Fitting a nanobody to a DNA repair methyltransferase

How does a binder grip a surface where greasy side chains lie among charges and exposed backbone? It must cover the nonpolar parts while giving buried polar groups something in return for the water they lose. That is the problem on our target, methylated-DNA--protein-cysteine methyltransferase from Chloroflexota. All structures and binding effects here come from computation, not measurement.

Target: MKISVTRVSATPLGPVWVAVGEKGLLAVHTHGEQDAFLGDLQRRFPQAEIAWDTPPALAAGRQIQEYLSGEREQFDIPIDWSVLTPFQRAVLQQTFAIPRGETRTYGEIAAAVGKPRAARAVGRAQATNPMPIVIPCHRVVARDGSLHGYGGFNGLETKAWLLRLEGALE

Starting nanobody: EVQLVESGGGLVQPGGSLTLSCAASGFDFSSSMMAWYRQAPGKKRELVAAINKRGIPLYMDSVKGRFTISRDNAKNSVYLQMNSLRAEDTAVYYCARYSVGERSEISWGQGTLVTVSS

The predicted pose of the binder on its target:
């Protein structure tokens, strides 16, 4: 299995690492160090051959940079959904369907996957999203509008910033 | 050649205000994301605030509510309004530009010193 990777060095979120496999996007890593990113890929894909700065990863990284800069409002990056567990896949597919500029509550996502009492499990699926920004876990908020949490650089401020960039928060 | 020239630094008492300016040239300013960073003595250079091409700002928690980043595309300038200054804000402040394209990199100005002291 070949995995294309790249590092987008100059963003306000700090470095962003991106991994793309043969079926699509595998990872977006918005904090930590390169060794943590590579260690995560090796743990998830122990037979993978890593190739740096090849076209699939460069294309995905460019789109992420364009999105953060305000030049792009939609991604054209295939997602490899097969790398997710069935529950997380269902949750993140509902999350992916949230239009830019809108939000949903954890409870609304739970209901949409047929498990209306599972808002905490939905929250855990969002917190472990391996492809943030592209799969927009920042668009899922608490019922009272509070942001509660966000993995990655600068936590809740990054979540608020992404929502403002998208027009979902003032 | 990318040039970023900061101005407006100086000595100010705690609770005071300063406005930093950055005059930019040598690139397409209106399509670039811009930022202010700072470096206190003995510390790493850290992001203070960023602003994308559409004017949407990002602030670090330590300055949110006190600092305002803005841009003027007609003047190729980015500004940092600093209010309610504290001793902890003492640092060299750097204007920064994030490149757009194949490889990301940051262009830096020379910096302007802000000293907050009673």
């Amino acid at each position: 299995m070949k995995i294309s990777v790249t590092r987008v060095s100059a963003t306000p979120l700090g470095p962003v690492w991106v991994a793309v496999g043969e079926k699509g996007l595998l990872a977006v890593h918005t904090h930590g160090e390169q060794d943590a990113f590579l260690g995560d890929l090796q743990r998830r894909f122990p037979q993978a051959e890593i190739a740096w700065d090849t076209p699939p990863a460069l294309a995905a990284g460019r789109q992420i940079q364009e999105y953060l800069s305000g030049e792009r409002e939609q991604f054209d990056i295939p997602i490899d959904w097969s790398v997710l567990t069935p529950f997380q896949r269902a949750v993140l597919q509902q999350t992916f369907a949230i239009p830019r500029g809108e939000t949903r509550t954890y409870g609304e996502i739970a209901a949409a996957v047929g498990k209306p009492r599972a808002a905490r499990a939905v929250g855990r699926a969002q917190a472990t999203n391996p492809m943030p920004i592209v799969i927009p876990c920042h668009r899922v908020v608490a019922r009272d509008g509070s942001l509660h949490g966000y993995g990655g650089f600068n936590g809740l401020e990054t979540k608020a910033w992404l929502l403002r960039l998208e027009g979902a928060l003032e | 050649e990318v040039q970023l020239v900061e101005s407006g630094g100086g000595l100010v008492q705690p609770g005071g205000s300063l406005t930093l300016s950055c005059a930019a040239s040598g690139f397409d300013f209106s399509s670039s994301m811009m930022a202010w960073y700072r470096q206190a003595p003995g510390k790493k250079r850290e992001l203070v605030a960023a602003i994308n091409k559409r004017g949407i700002p990002l602030y670090m928690d330590s300055v949110k509510g006190r600092f305002t980043i803005s841009r003027d595309n007609a003047k190729n300038s980015v500004y940092l309004q600093m209010n309610s200054l504290r001793a902890e804000d003492t640092a060299v402040y750097y204007c920064a530009r994030y490149s757009v394209g194949e490889r990301s990199e940051i262009s830096w100005g020379q910096g302007t010193l802000v000293t907050v002291s009673s």

Numbering is sequential along each chain and follows no antibody scheme. Each trial mutates the parent, the best design so far, in its binding loops, CDR1 to CDR3.

1. Do Y59H and S99N together favour or disfavour binding? Prediction: they do neither, and the parent stays. Either ring at binder position 59 only grazes target N154 and E157. Position 99 hydrogen-bonds to target Q65 through its backbone, which asparagine supplies just as serine does.

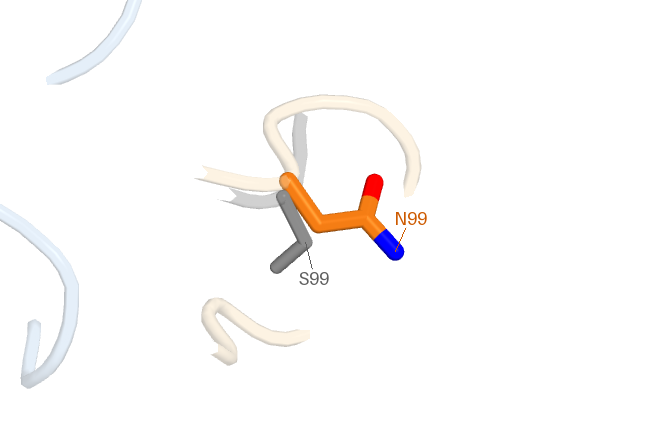
S99N is shown with the old side chain grey and the new one orange; target residues, blue in other close-ups, are too distant to be drawn. Only one of the repeated predictions is pictured each time, with dashes for its possible hydrogen bonds; the text counts only contacts that most of the models share.

2. Do Y98V and S104L make a better or a worse binder? Prediction: a far worse binder. In the parent's CDR3, Y98 lies against target A10, T11 and P12, while S104 hydrogen-bonds to the backbone of target S9 and A10. Valine lacks the broad ring and leucine the hydroxyl, so either could be responsible. The variant cannot be placed reliably, leaving its contacts unknown.

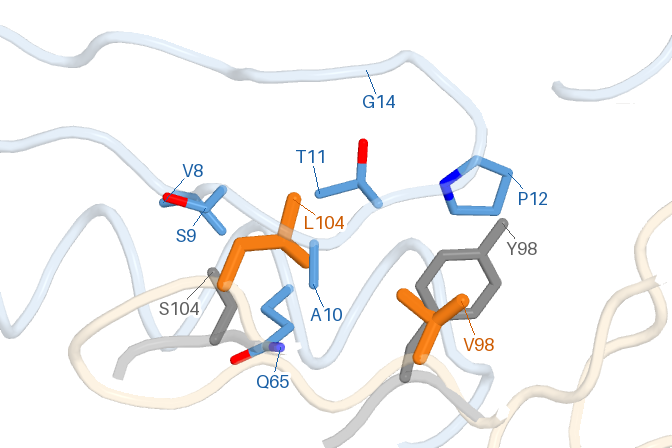
Y98V and S104L are laid onto the parent's pose, near target S9, A10, T11 and P12.

3. Would the K53R, Y98H variant bind better or worse than the parent? Prediction: far worse, with no dependable placement. Arginine preserves the charge of binder K53 beside target S69, G70 and E71, whereas histidine offers target P12 a smaller, more polar ring. Suspicion falls on Y98H, though this pairing cannot establish it.

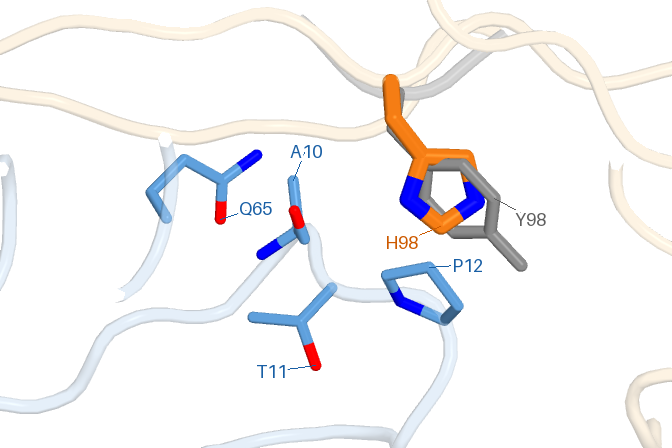
Y98H is shown with target A10, T11, P12 and Q65.

4. Is binding helped or hindered by S31T with I56L? Prediction: neither, so we keep the parent. Binder position 31 still only brushes target E71. L56 retains isoleucine's packing with target R164 and L165 and adds W161, but binder M33 and K53 stop packing against target S69, and binder A50 leaves target P12. Gains and losses may cancel.

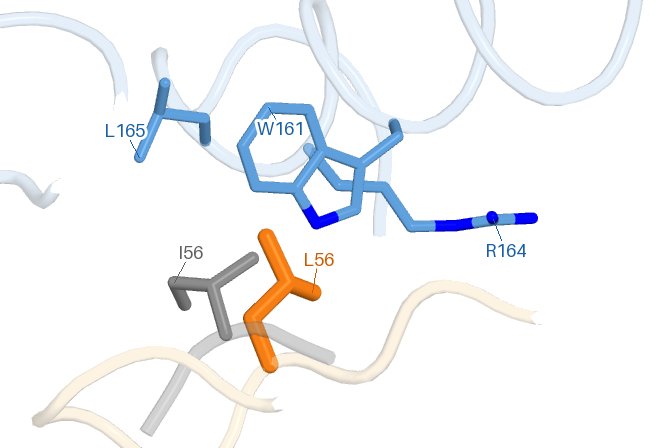
I56L appears beside target W161, R164 and L165.

5. Would you expect a better or a worse binder from R54H with E105K? Prediction: a much worse one, whose position on the target is unresolved. Binder R54 touches target G70 and forms a salt bridge with E73, despite the target's nearby R100. Mostly neutral histidine would replace that bridge poorly. Binder E105 hardly reaches target A10, but its charge reversal may matter too.

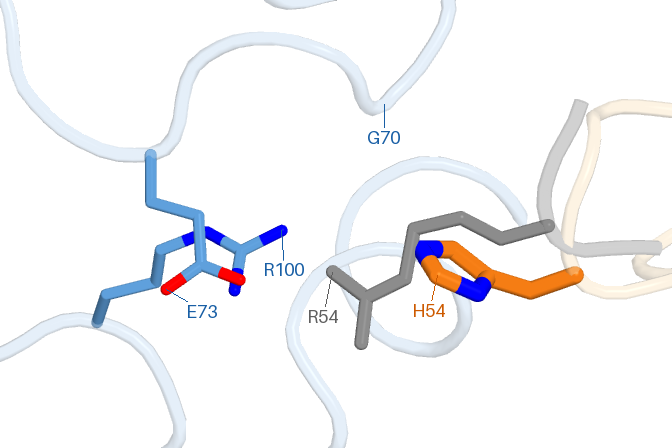
R54H is shown with target G70, E73 and R100.

6. Would M33L with P57L bind more or less well than the parent? Prediction: far less well. Binder M33 reaches target P12, L68 and S69; branched leucine misses L68. Replacing P57 removes a faint touch on target W161 and may loosen CDR2. New hydrogen bonds from binder N52 to the target backbone at S69 and G70 apparently cannot compensate, as binder A50, K53 and R54 also lose packing.

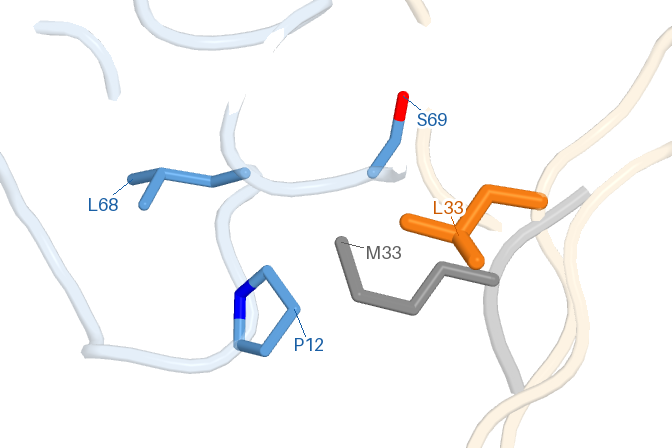
M33L appears beside target P12, L68 and S69.

7. Do N52W and S104L favour or disfavour binding? Prediction: they strongly disfavour it, and no trustworthy complex emerges. Binder N52 sits against target S69, and binder S104 against target S9 and A10. Both small polar residues become bulky and hydrophobic, so crowding at either place is plausible.

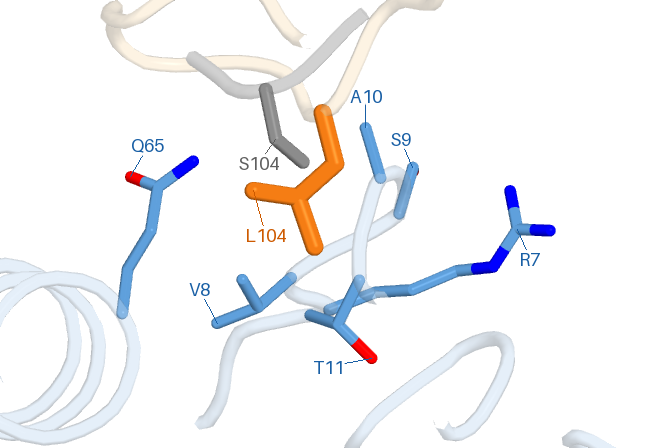
S104L is laid onto the parent's pose, near target V8, S9 and A10.

8. Do Y59H and S104L give a stronger or a weaker binder? Prediction: a far weaker one, without a reliable binding geometry. Y59H is tolerated in trial 1, which points to S104L. Leucine probably fits badly where serine nestles against the backbone of target S9 and A10.

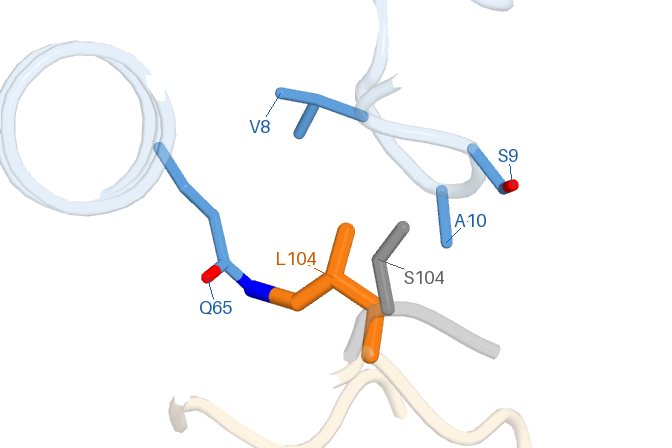
S104L is shown with target V8, S9, A10 and Q65.

9. Would the M33L, Y59H variant bind better or worse than the parent? Prediction: worse. Binder H59 stays peripheral, while L33 again misses target L68. Binder R54 gains a hydrogen bond to the backbone of target L165, but it and K53 lose packing. Methionine's flexible reach seems useful, and the steeper fall in trial 6 suggests an added cost from P57L.

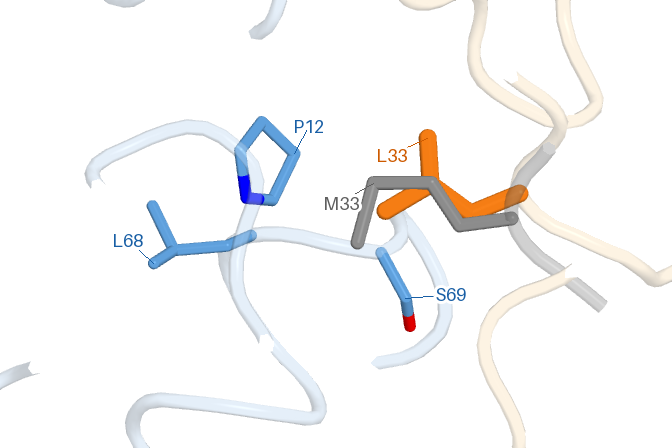
M33L is drawn with target P12, L68 and S69.

10. Is binding favoured or disfavoured by S31R with K53R? Prediction: it is favoured, and this becomes the parent. Where serine scarcely reaches target E71, R31 makes a salt bridge. Binder R53 preserves lysine's backbone hydrogen bond to target S69 and its packing along S69 to E71. The new charge pair is a plausible explanation, although neither mutation is tested alone.

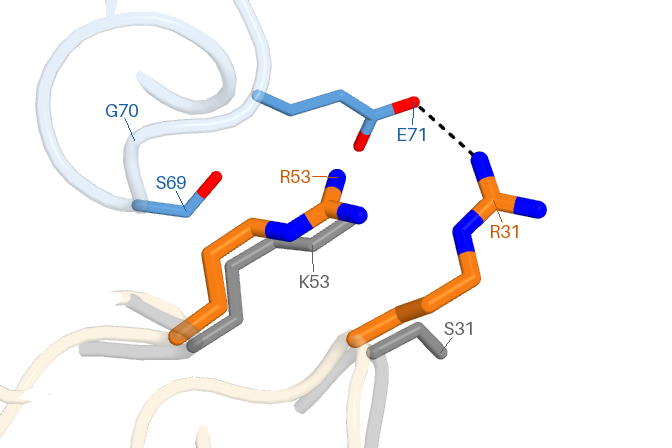
S31R and K53R appear with target S69, G70 and E71.

11. Do S99G and E102D make a better or a worse binder? Prediction: a far better binder, and both are carried forward. G99 keeps the backbone hydrogen bond to target Q65. Binder E102 only skims target L58 and R62, but the shorter D102 packs against the first and forms a salt bridge with the second. Binder N52 gains a hydrogen bond to the backbone of target L68, and binder R103 meets target D53. Glycine may let CDR3 resettle. Notice that S104 loses its hydrogen bonds to the target, so leucine's earlier trouble there may be mainly bulk.

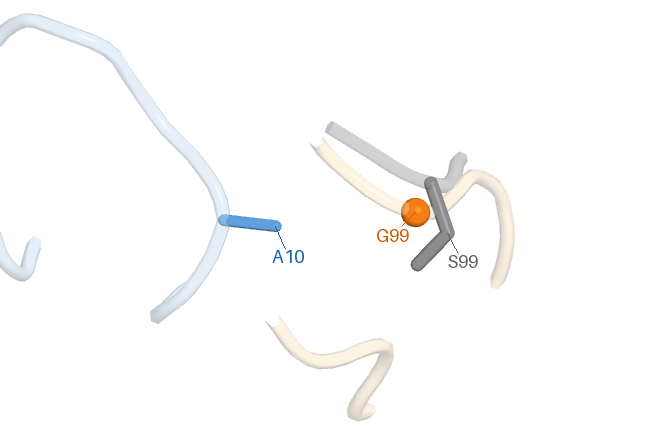
S99G is shown near target A10.

12. Would M33V with R103W bind more or less well than this parent? Prediction: far less well, with no convincing placement. Valine is probably too short to reproduce methionine's packing with target P12, L68 and S69. Tryptophan puts a large neutral ring where arginine meets target D53. We cannot separate their effects.

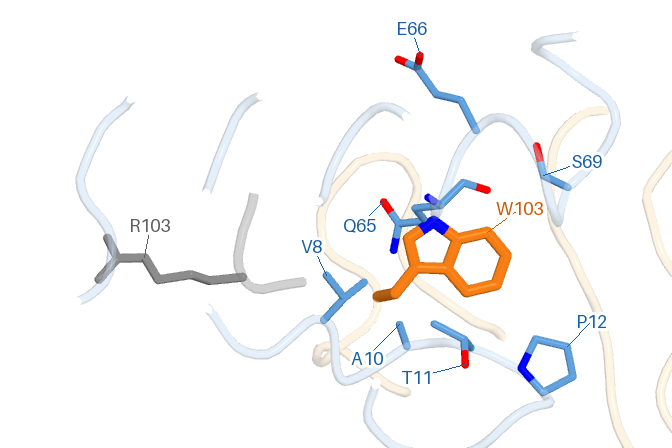
R103W is laid onto the parent's pose, with target residues including A10, P12, Q65 and S69.

13. Do the binder mutations L58Y and D102P favour or disfavour binding? Prediction: they favour it, giving a new parent. Leucine at binder position 58 touches target P12, E157 and W161. Tyrosine gives up E157 but spreads across target P12, L13, F153, N154, T158 and W161, hydrogen-bonding to N154 and T158. A ring with a polar tip seems well suited to this mixed patch. P102 loses the salt bridge yet rests against target L58 and R62, and may stiffen CDR3, so either mutation could contribute.

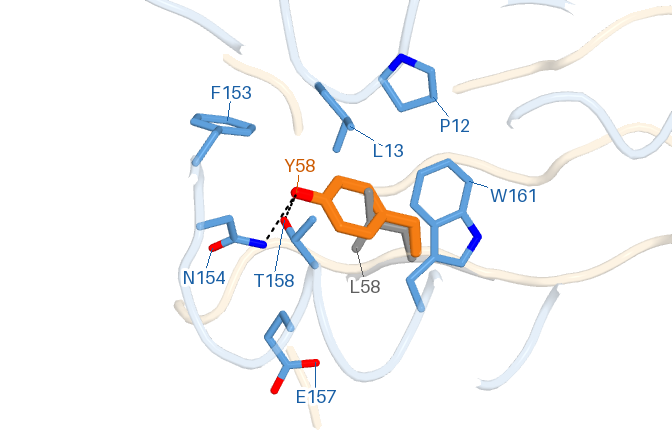
Binder L58Y is shown among target P12, L13, F153, N154, E157, T158 and W161.

14. Would you expect a better or a worse binder from N52D with Y58L? Prediction: a far worse one, whose contacts cannot be trusted. Y58L removes the ring and hydroxyl we just discussed, but earlier parents hold their place with leucine. That casts suspicion on N52D: aspartate cannot donate asparagine's side-chain hydrogen bond to the backbone of target L68, and brings a charge that is costly to bury.

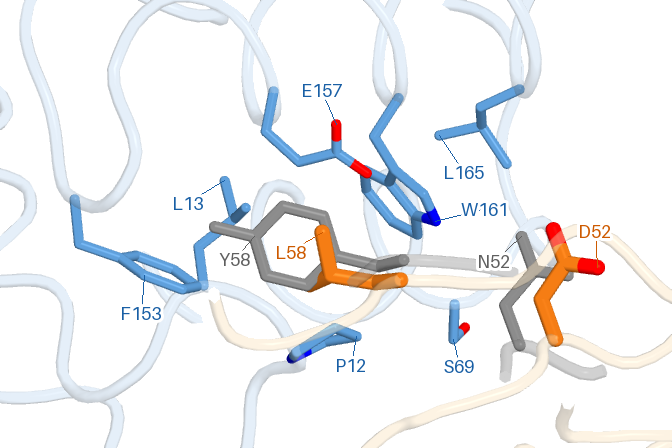
N52D and Y58L appear with target residues including P12, S69, F153 and W161.

15. Would the R53Q, G99H variant bind better or worse than the parent? Prediction: far worse. In this parent, R53 has a salt bridge to target E71 and a backbone hydrogen bond to target S69; glutamine touches both residues but makes neither bond. H99 keeps its backbone bond to target Q65, while binder G101 loses its own. New contacts from binder Y59, V100 and S104 apparently fall short of repaying these losses.

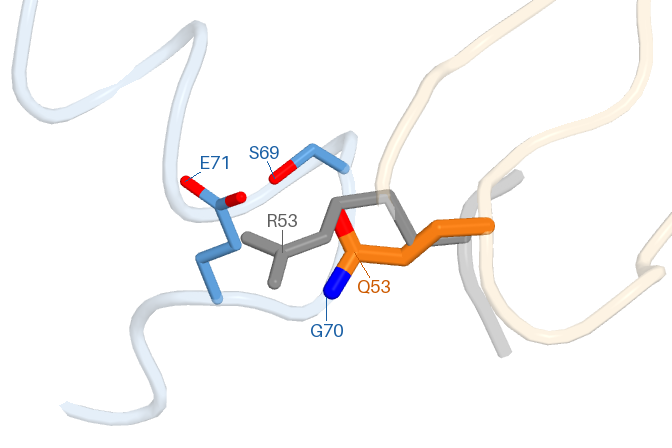
R53Q is shown with target S69, G70 and E71.

16. Is binding helped or hindered by P57L with R103M? Prediction: it is greatly hindered. Methionine touches target L58 as arginine does, and position 57 loses only glancing contacts with target W161 and R164, so local contacts explain little. Elsewhere, binder M33 and N52 lose their hold on target L68, N52 bonding to S69 instead, and binder A50 leaves target P12. As in trial 6, proline may be needed to shape CDR2.

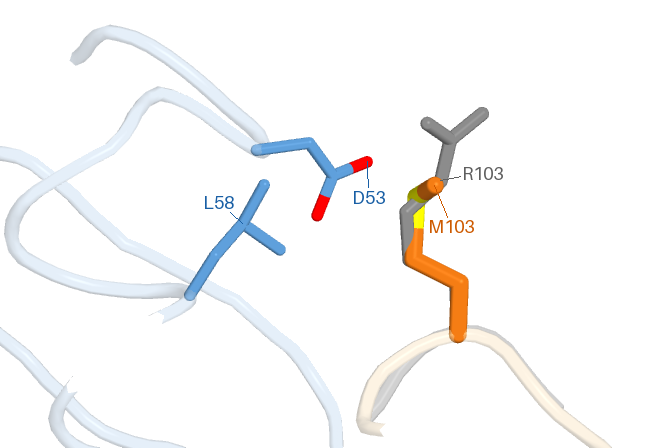
R103M appears beside target D53 and L58.

17. Do I56V and Y59E give a stronger or a weaker binder? Prediction: a weaker one, so the parent stays. The shorter V56 loses target R164 and L165, and E59 lacks Y59's backbone hydrogen bond to target N154. The nanobody shifts, gaining some contacts but losing others at target P12 and L68. Reduced packing, or repulsion between binder E59 and target E157, could be the cause.

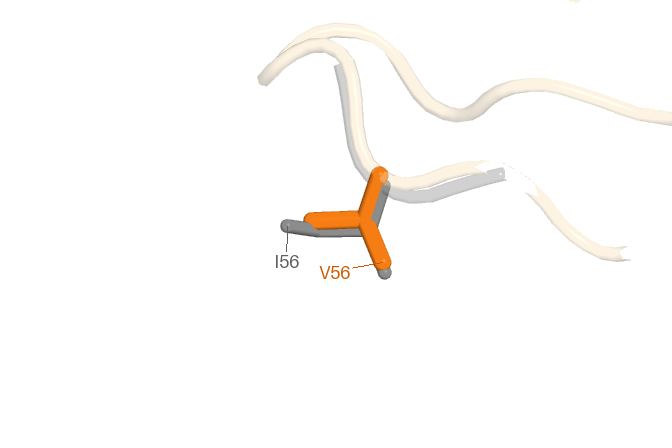
I56V is shown with the parent laid onto the variant's pose and no target residue near enough to draw.

The best design overall comes from trial 13. It carries S31R, K53R, L58Y, S99G and E102P, has a confidently modelled interface, and is predicted to bind far better than the start.

Final nanobody: EVQLVESGGGLVQPGGSLTLSCAASGFDFSRSMMAWYRQAPGKKRELVAAINRRGIPYYMDSVKGRFTISRDNAKNSVYLQMNSLRAEDTAVYYCARYGVGPRSEISWGQGTLVTVSS

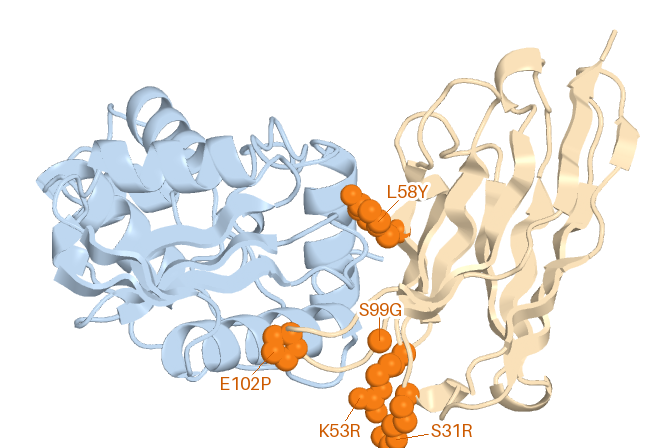
The final complex shows the target in pale blue, the binder in pale orange and the side chains changed from the start as orange spheres.

So what does this target want? The predictions favour nonpolar cover around target P12: flexible methionine at binder position 33, tyrosine at 98, and tyrosine at 58, which also hydrogen-bonds to target N154 and T158. Isoleucine or leucine at binder position 56 reaches target R164 and L165.

They also favour positive side chains facing the target's glutamates, with binder R53, R54 and K64 pairing with target E71, E73 and E157 respectively. Binder R31 is retained, although its salt bridge is absent from the final model. Neutral asparagine at binder position 52 suits the target backbone at L68. In CDR3, glycines 99 and 101 offer their backbones to target Q65, and a compact residue at 102 meets target L58 and R62.

The predictions discourage bulk at binder position 104, bulk or negative charge at 52, smaller side chains at 56 and 98, branched ones at 33, loss of positive charge at 53 or 54, and leucine in place of P57. Because every trial pairs its mutations, these remain inferences, best supported for S104L and M33L.